# A minibinder at the loops and strands of FosB

An arginine projecting from a loop marked this binding site on FosB, a bacterial metallothiol transferase. Around it lay other basic side chains, some acidic ones, a methionine and an isoleucine.

Target sequence: MTIELDHTIVPSRSQVKSAKLLAELLGVSWAEKSVGPFSPVYINSGLTLDFQETDEEFPIYHVCFRVTEDEFDTILDRIKAAGIKYRSTLRGRMDMQINTAFGGRMIYWNEPDGHQWEMLTVSYARQES

Starting 85-residue minibinder: SLAERLLDRAAEFARKYRKTREERYREEARRVAIELGREILRQEGKDASNVEIDEDELDWFITLAGTGGFESKEEALRFVADLNQ

The predicted pose of the binder on its target:
Amino acid sequence: MTIELDHTIVPSRSQVKSAKLLAELLGVSWAEKSVGPFSPVYINSGLTLDFQETDEEFPIYHVCFRVTEDEFDTILDRIKAAGIKYRSTLRGRMDMQINTAFGGRMIYWNEPDGHQWEMLTVSYARQES
Amino acid sequence: SLAERLLDRAAEFARKYRKTREERYREEARRVAIELGREILRQEGKDASNVEIDEDELDWFITLAGTGGFESKEEALRFVADLNQ
Repeated sequence: MTIELDHTIVPSRSQVKSAKLLAELLGVSWAEKSVGPFSPVYINSGLTLDFQETDEEFPIYHVCFRVTEDEFDTILDRIKAAGIKYRSTLRGRMDMQINTAFGGRMIYWNEPDGHQWEMLTVSYARQES
Repeated sequence: SLAERLLDRAAEFARKYRKTREERYREEARRVAIELGREILRQEGKDASNVEIDEDELDWFITLAGTGGFESKEEALRFVADLNQ
């Protein structure tokens, strides 16, 4: 199977601020603008998140990033340094705890528009083959 | 129940805040969420005089309440109850 998710659009009240924040936390490249009207965050060589500024209401997105153990440590340090609260559960309080129930480490945090970011070191959505 | 009506009111202000980004609706949502926390504590027979809500917890509550993110009113009430633990 050769289908890959190439890009997806994330709605935002301020696409530059949203893209910059996520890119700086993850330690990836981004731009204020690219080919289209969006602010891209280059997640990896095959996936882009395109932040699109809008005045319309929009639903909350949930995006999970699979990272290495070293990346987890670095990103969590940046989250803490930014004063961002995080949590160990999908909809619980901001307990500042790491979830280890699924064979790795995982946390959730939110960005200013309310979108839910997640990072983990071992995927629970997919069993290893 | 009074708690369920308070929750419905908080959700209304949360939706208004998300639509308009006007701080007055965030402040109304805060006030109602605090009143809801007090009502839950009273129903449990606990001291309700010093209910507060952290700003990040308020913003997360507003997001969930304003977007239909809670699976039930029971889950939402438990979320608010846990903020005062």

Every structure and binding effect described here was predicted by computation, not measured. Each step mutated the current lead, the best design up to that point, and was judged against it.

## The basic loop and its partners

E75Y+F79R+D82K gave a large predicted loss. Binder E75 had formed a salt bridge with that arginine, target R91, while binder F79 and D82 had grazed the same loop. The variant could not be placed reliably. Added positive charge beside a basic loop may have hurt, but the mutations were not separated.

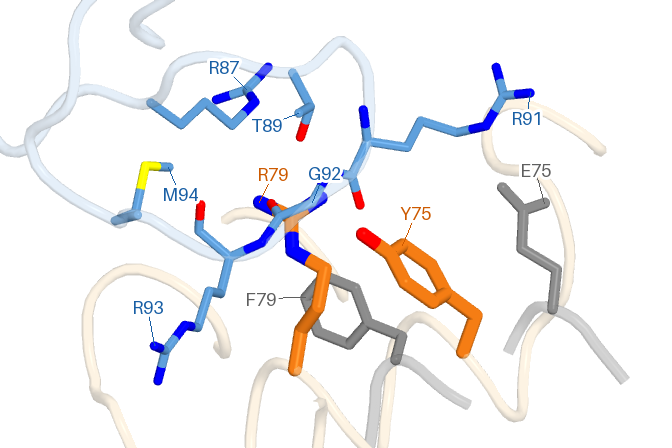
F79R and E75Y laid onto the earlier pose near target R91, G92 and R93, with old side chains gray, new ones orange and target residues blue. Only one of the repeated predictions is pictured each time, with dashes for its possible hydrogen bonds; the discussion ignores those that don't recur across predictions.

With R21Q+W60S+G69Y, the modelled interface deteriorated sharply. Binder R21 had paired with target D113, and G69 had skirted target R91. Binder W60 had rested on target R87, M94 and N110 and hydrogen-bonded to the G92 backbone. Serine would cover much less of that surface, although no dependable pose remained to assign blame.

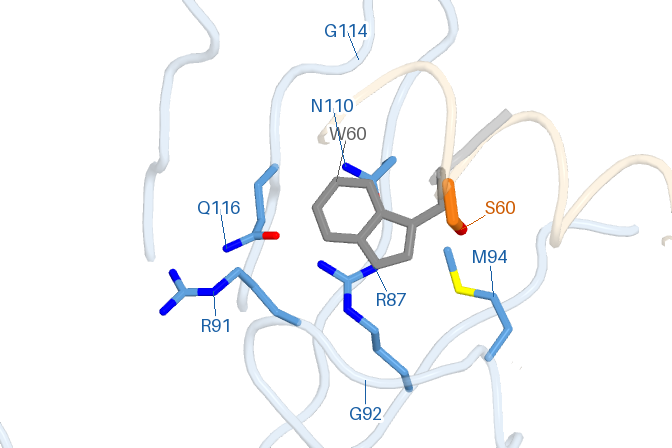
W60S laid onto the earlier pose among target R87, G92, M94 and N110.

E57M left the score essentially level and was not kept. Methionine still lay against target R93 but gave up the glutamate's packing and backbone hydrogen bond with target M94. Elsewhere, binder L83 gained a backbone hydrogen bond to target R93, while binder K19, W60 and E71 shed interactions.

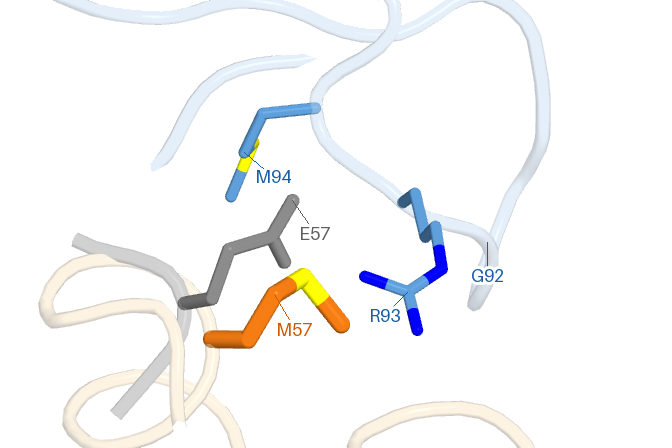
E57M beside target G92, R93 and M94.

E75W was far inferior by the score. The salt-bridge partner of target R91 became a bulky, neutral ring, and the binder's placement grew uncertain. Poor accommodation of that bulk was a plausible cause.

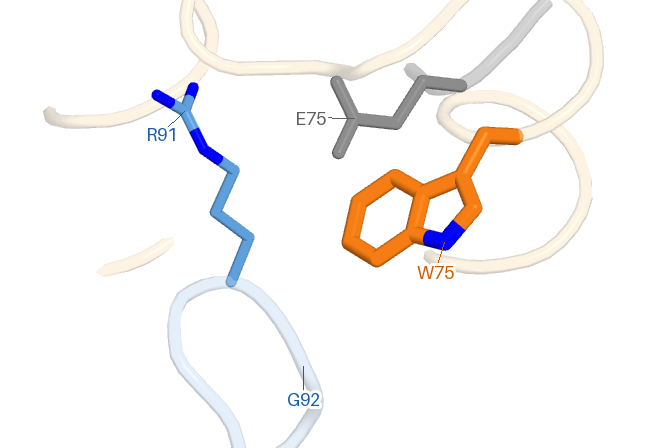
E75W beside target R91 and G92.

L64Q+E75D was expected to reduce affinity greatly. Both original side chains had packed against target R91, and no trustworthy pose survived their replacement. Aspartate preserved the charge, suggesting that its shorter reach, the loss of nonpolar leucine, or both had mattered.

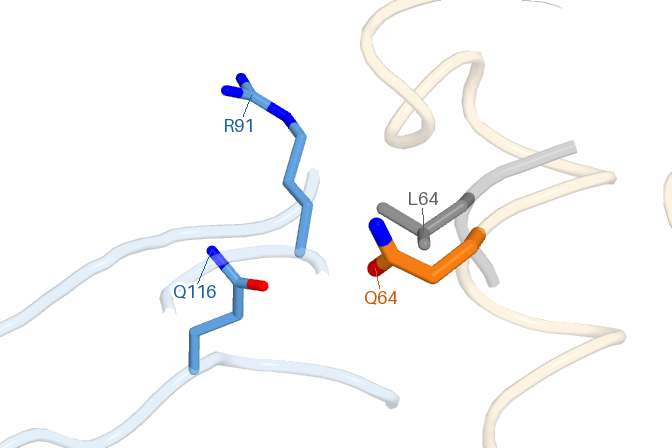
L64Q near target R91 and Q116.

E71D+F79L also brought a large predicted loss. Binder E71 had supplied another salt bridge to target R91, while F79 had only brushed the loop. A shorter acid might have reached less well, but the unreliable model could not show this.

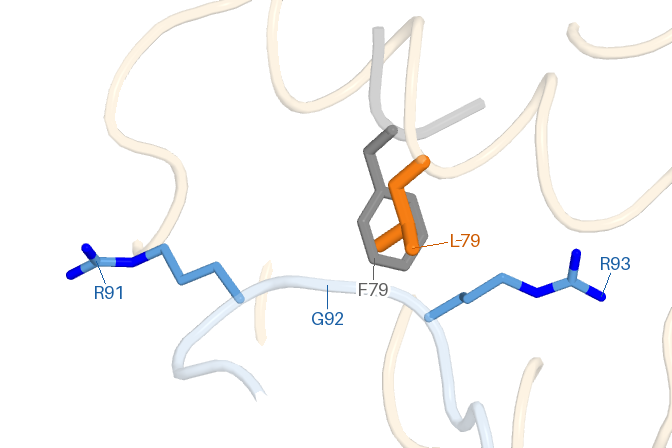
F79L, from E71D+F79L, near target R91, G92 and R93.

F79L alone made the modelled interface deteriorate severely, so the preceding loss did not require E71D. The binder again lacked a well-defined position. The phenylalanine's faint contacts with target R91, G92 and R93 did not explain so large an effect; the ring may have supported the binder's own fold.

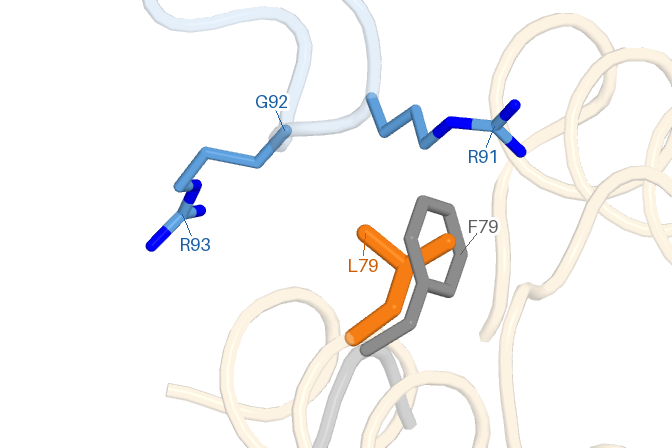
F79L alone beside target R91, G92 and R93.

E57I produced a large predicted loss. Binder E57 had contacted target R93 and M94, whereas the variant had no credible placement. Since methionine had been tolerated, lost charge was an unlikely explanation. Isoleucine branches next to the backbone and may have fitted this helical position poorly.

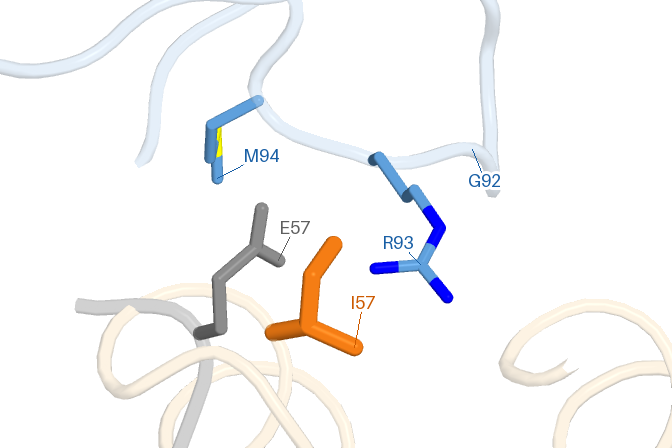
E57I next to target G92, R93 and M94.

## The flanking charged residues

D54N+E75R+F79L was far inferior by the score. It removed the acids that had paired with target K85 and R91, and left the pose unresolved. Repulsion between arginines was plausible, but F79L had already sufficed for a large loss.

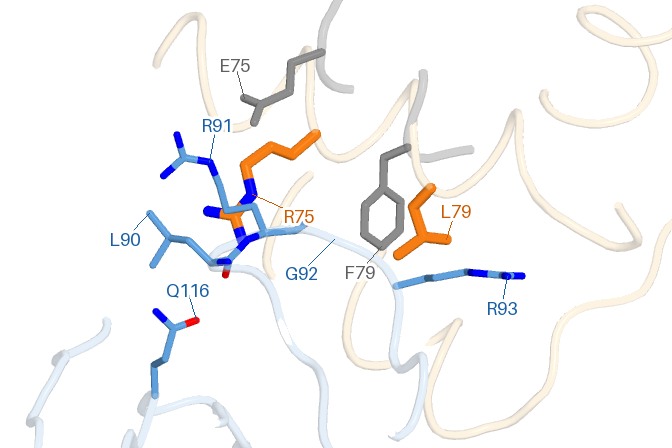
E75R and F79L laid onto the earlier pose near target R91, G92 and R93.

R18N was expected to reduce affinity substantially. Binder R18 had hydrogen-bonded to the backbone of target D113 and, through its own backbone, to target R13. Asparagine was perhaps too short to reach D113, though the variant's position was too uncertain to tell.

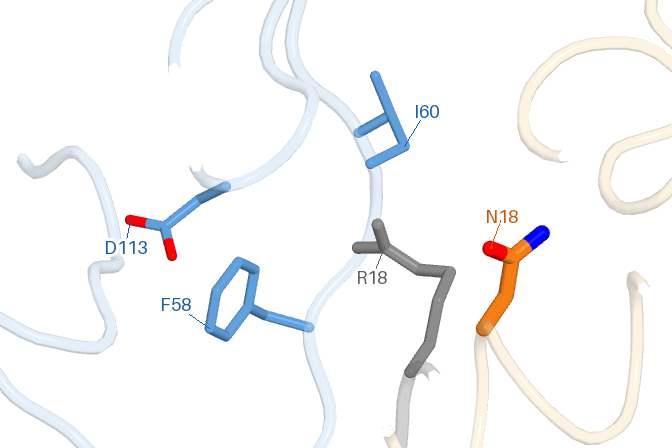
R18N near target F58, I60 and D113.

Under D56Y+E57Y+L83Q, the modelled interface deteriorated. Binder D56 had made a salt bridge with target K85, E57 had bonded to the backbone of target M94, and L83 had skimmed target R93. Replacing acids with large rings may have disrupted this edge, but no reliable pose confirmed it. The starting design remained the current lead.

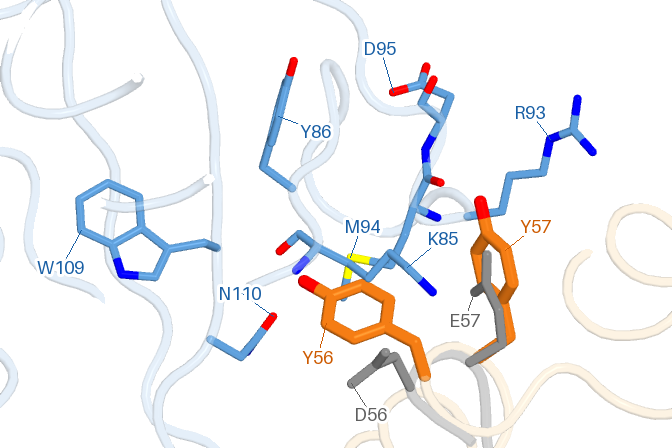
D56Y and E57Y laid onto the earlier pose near target K85, R93 and M94.

R21W yielded a predicted gain and became the current lead. Binder R21 had formed a salt bridge with target D113 but had also sat close to the positive target R13. Tryptophan gave up the bridge and packed against R13. Aromatic faces suit arginine, and exchanging repulsion for packing probably outweighed the lost ion pair.

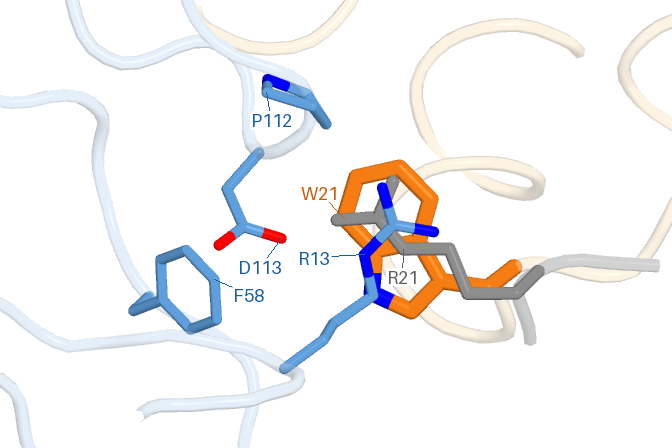
R21W among target R13, F58, P112 and D113.

## The strand surface

W60N+T63I was superior by the score, and both mutations were carried forward. Binder N60 lost the tryptophan's packing on target R87 and R91, but kept the M94 contact and the G92 backbone hydrogen bond, and now hydrogen-bonded to N110. Binder I63 retained threonine's contacts with target I60 and G114 and added packing on N110. A compact amide and a nonpolar neighbour seemed to suit this mixed surface, although neither was tested alone.

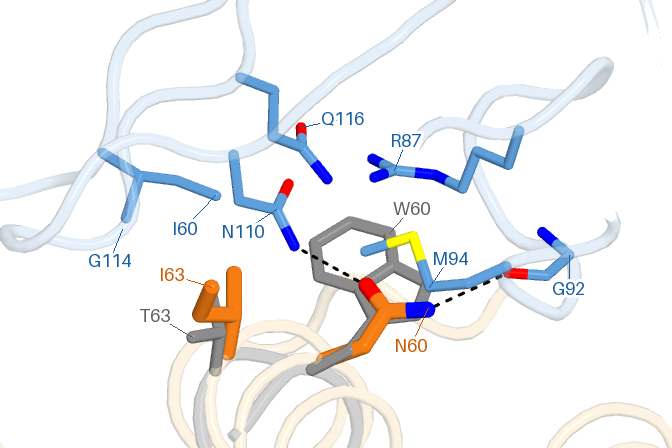
W60N+T63I against target I60, G92, M94, N110 and G114.

## The arginine loop and the rim

E71Q made no appreciable difference to the score and was set aside. Glutamine still packed on target R91, with a hydrogen bond in place of the salt bridge. A neutral polar group of similar reach apparently served about as well.

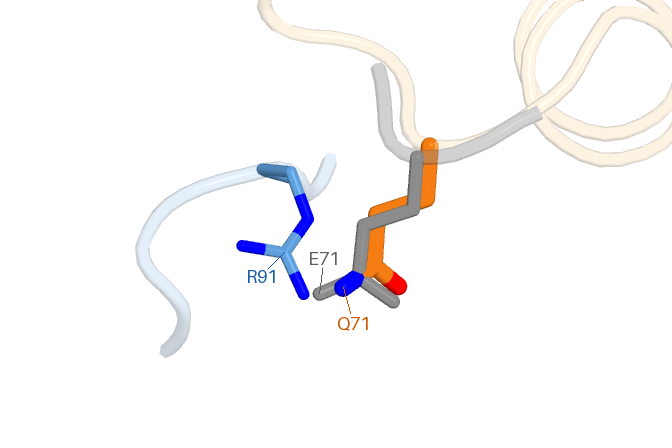
E71Q facing target R91.

E75Q was likewise expected to leave affinity about unchanged, and was not adopted. The salt bridge to target R91 disappeared, but packing persisted and the backbone of binder G69 gained a hydrogen bond to that arginine. In this lead at least, size and shape at position 75 seemed more important than charge.

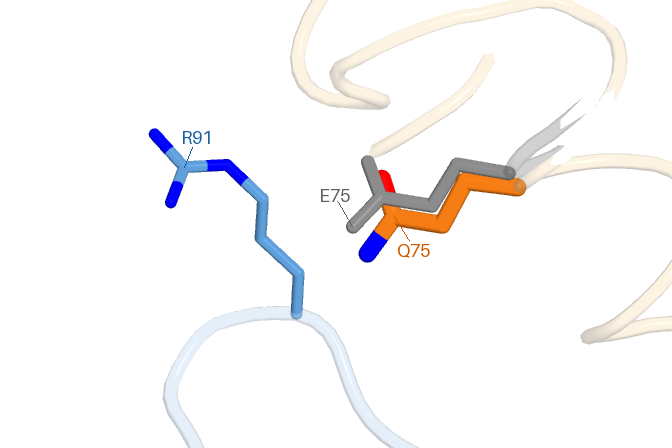
E75Q facing target R91.

K19L resulted in a predicted loss. Both lysine and leucine lay against target E57, so the contacts did not account for the difference. Lysine may have offered a longer-range attraction to that acid, or better suited a polar setting.

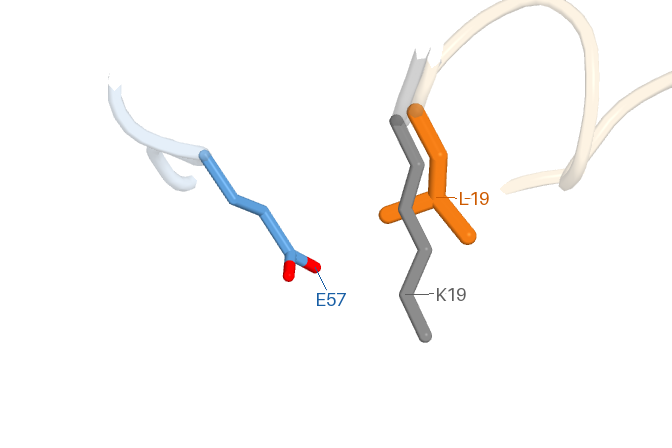
K19L beside target E57.

With F79Y, the modelled interface improved, and the variant became the current lead. Binder F79 had by then settled against target G92 and R93, and tyrosine did the same, so no new contact explained the gain. Together with F79L, the result suggested a preference for an aromatic ring.

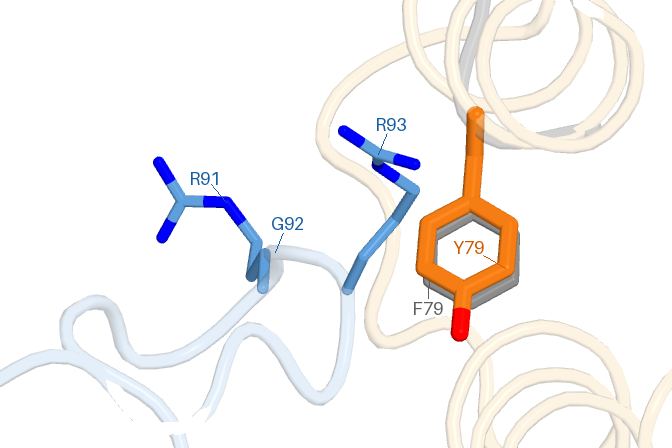
F79Y alongside target R91, G92 and R93.

E44Q+E57D+G69L was expected to enhance affinity and was retained. Binder position 44 made no lasting target contact before or after. Binder D57 lost the packing on target R93 but kept both the packing and the backbone hydrogen bond with M94. Binder L69 reached target I60, where glycine had merely grazed R91. The new nonpolar contact was a plausible contributor, but no mutation could be credited individually.

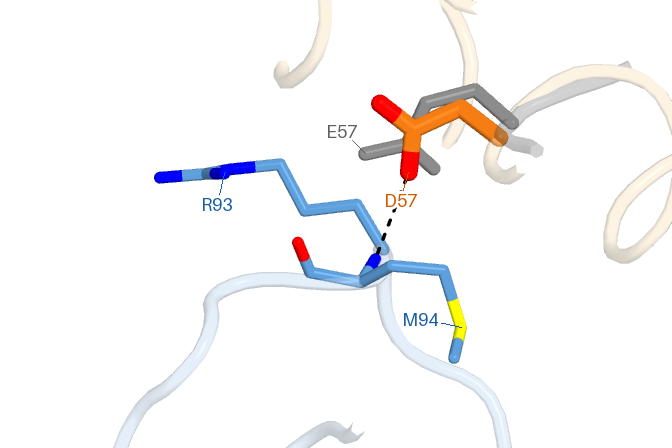
E57D beside target R93 and M94.

## The assembled interface

The best design carried R21W+E44Q+E57D+W60N+T63I+G69L+F79Y. It was far superior to the start by the score, and its interface was predicted with confidence.

Final sequence: SLAERLLDRAAEFARKYRKTWEERYREEARRVAIELGREILRQQGKDASNVEIDEDDLDNFIILAGTGLFESKEEALRYVADLNQ

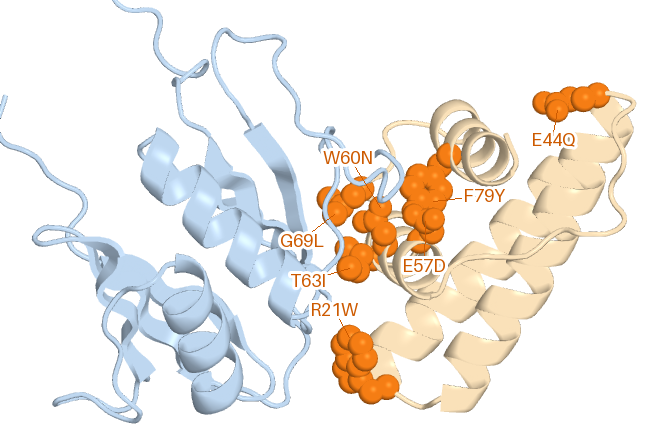
The whole final complex, with the target pale blue, the binder pale orange and side chains that differ from the start as orange spheres.

The predictions favored surrounding target R91 with binder L64, E71 and E75, with glutamine tolerated in place of either acid singly. They also favored aromatic rings near the other arginines: binder W21 on target R13, and binder Y79 on target G92 and R93. In the best model, the short polar binder residues D57 and N60 hydrogen-bonded to the loop backbone, while I63, T67 and L69 covered target I60, though the mutations among these were tested only in groups. At the edges, binder R18 met the backbone of target D113, K19 met target E57, and D56 paired with target K85.

The predictions disfavored asparagine at binder position 18, leucine at 19 or 79, isoleucine at 57 and tryptophan at 75. Less directly, the combined mutations argued against adding positive charge opposite the target's basic loop.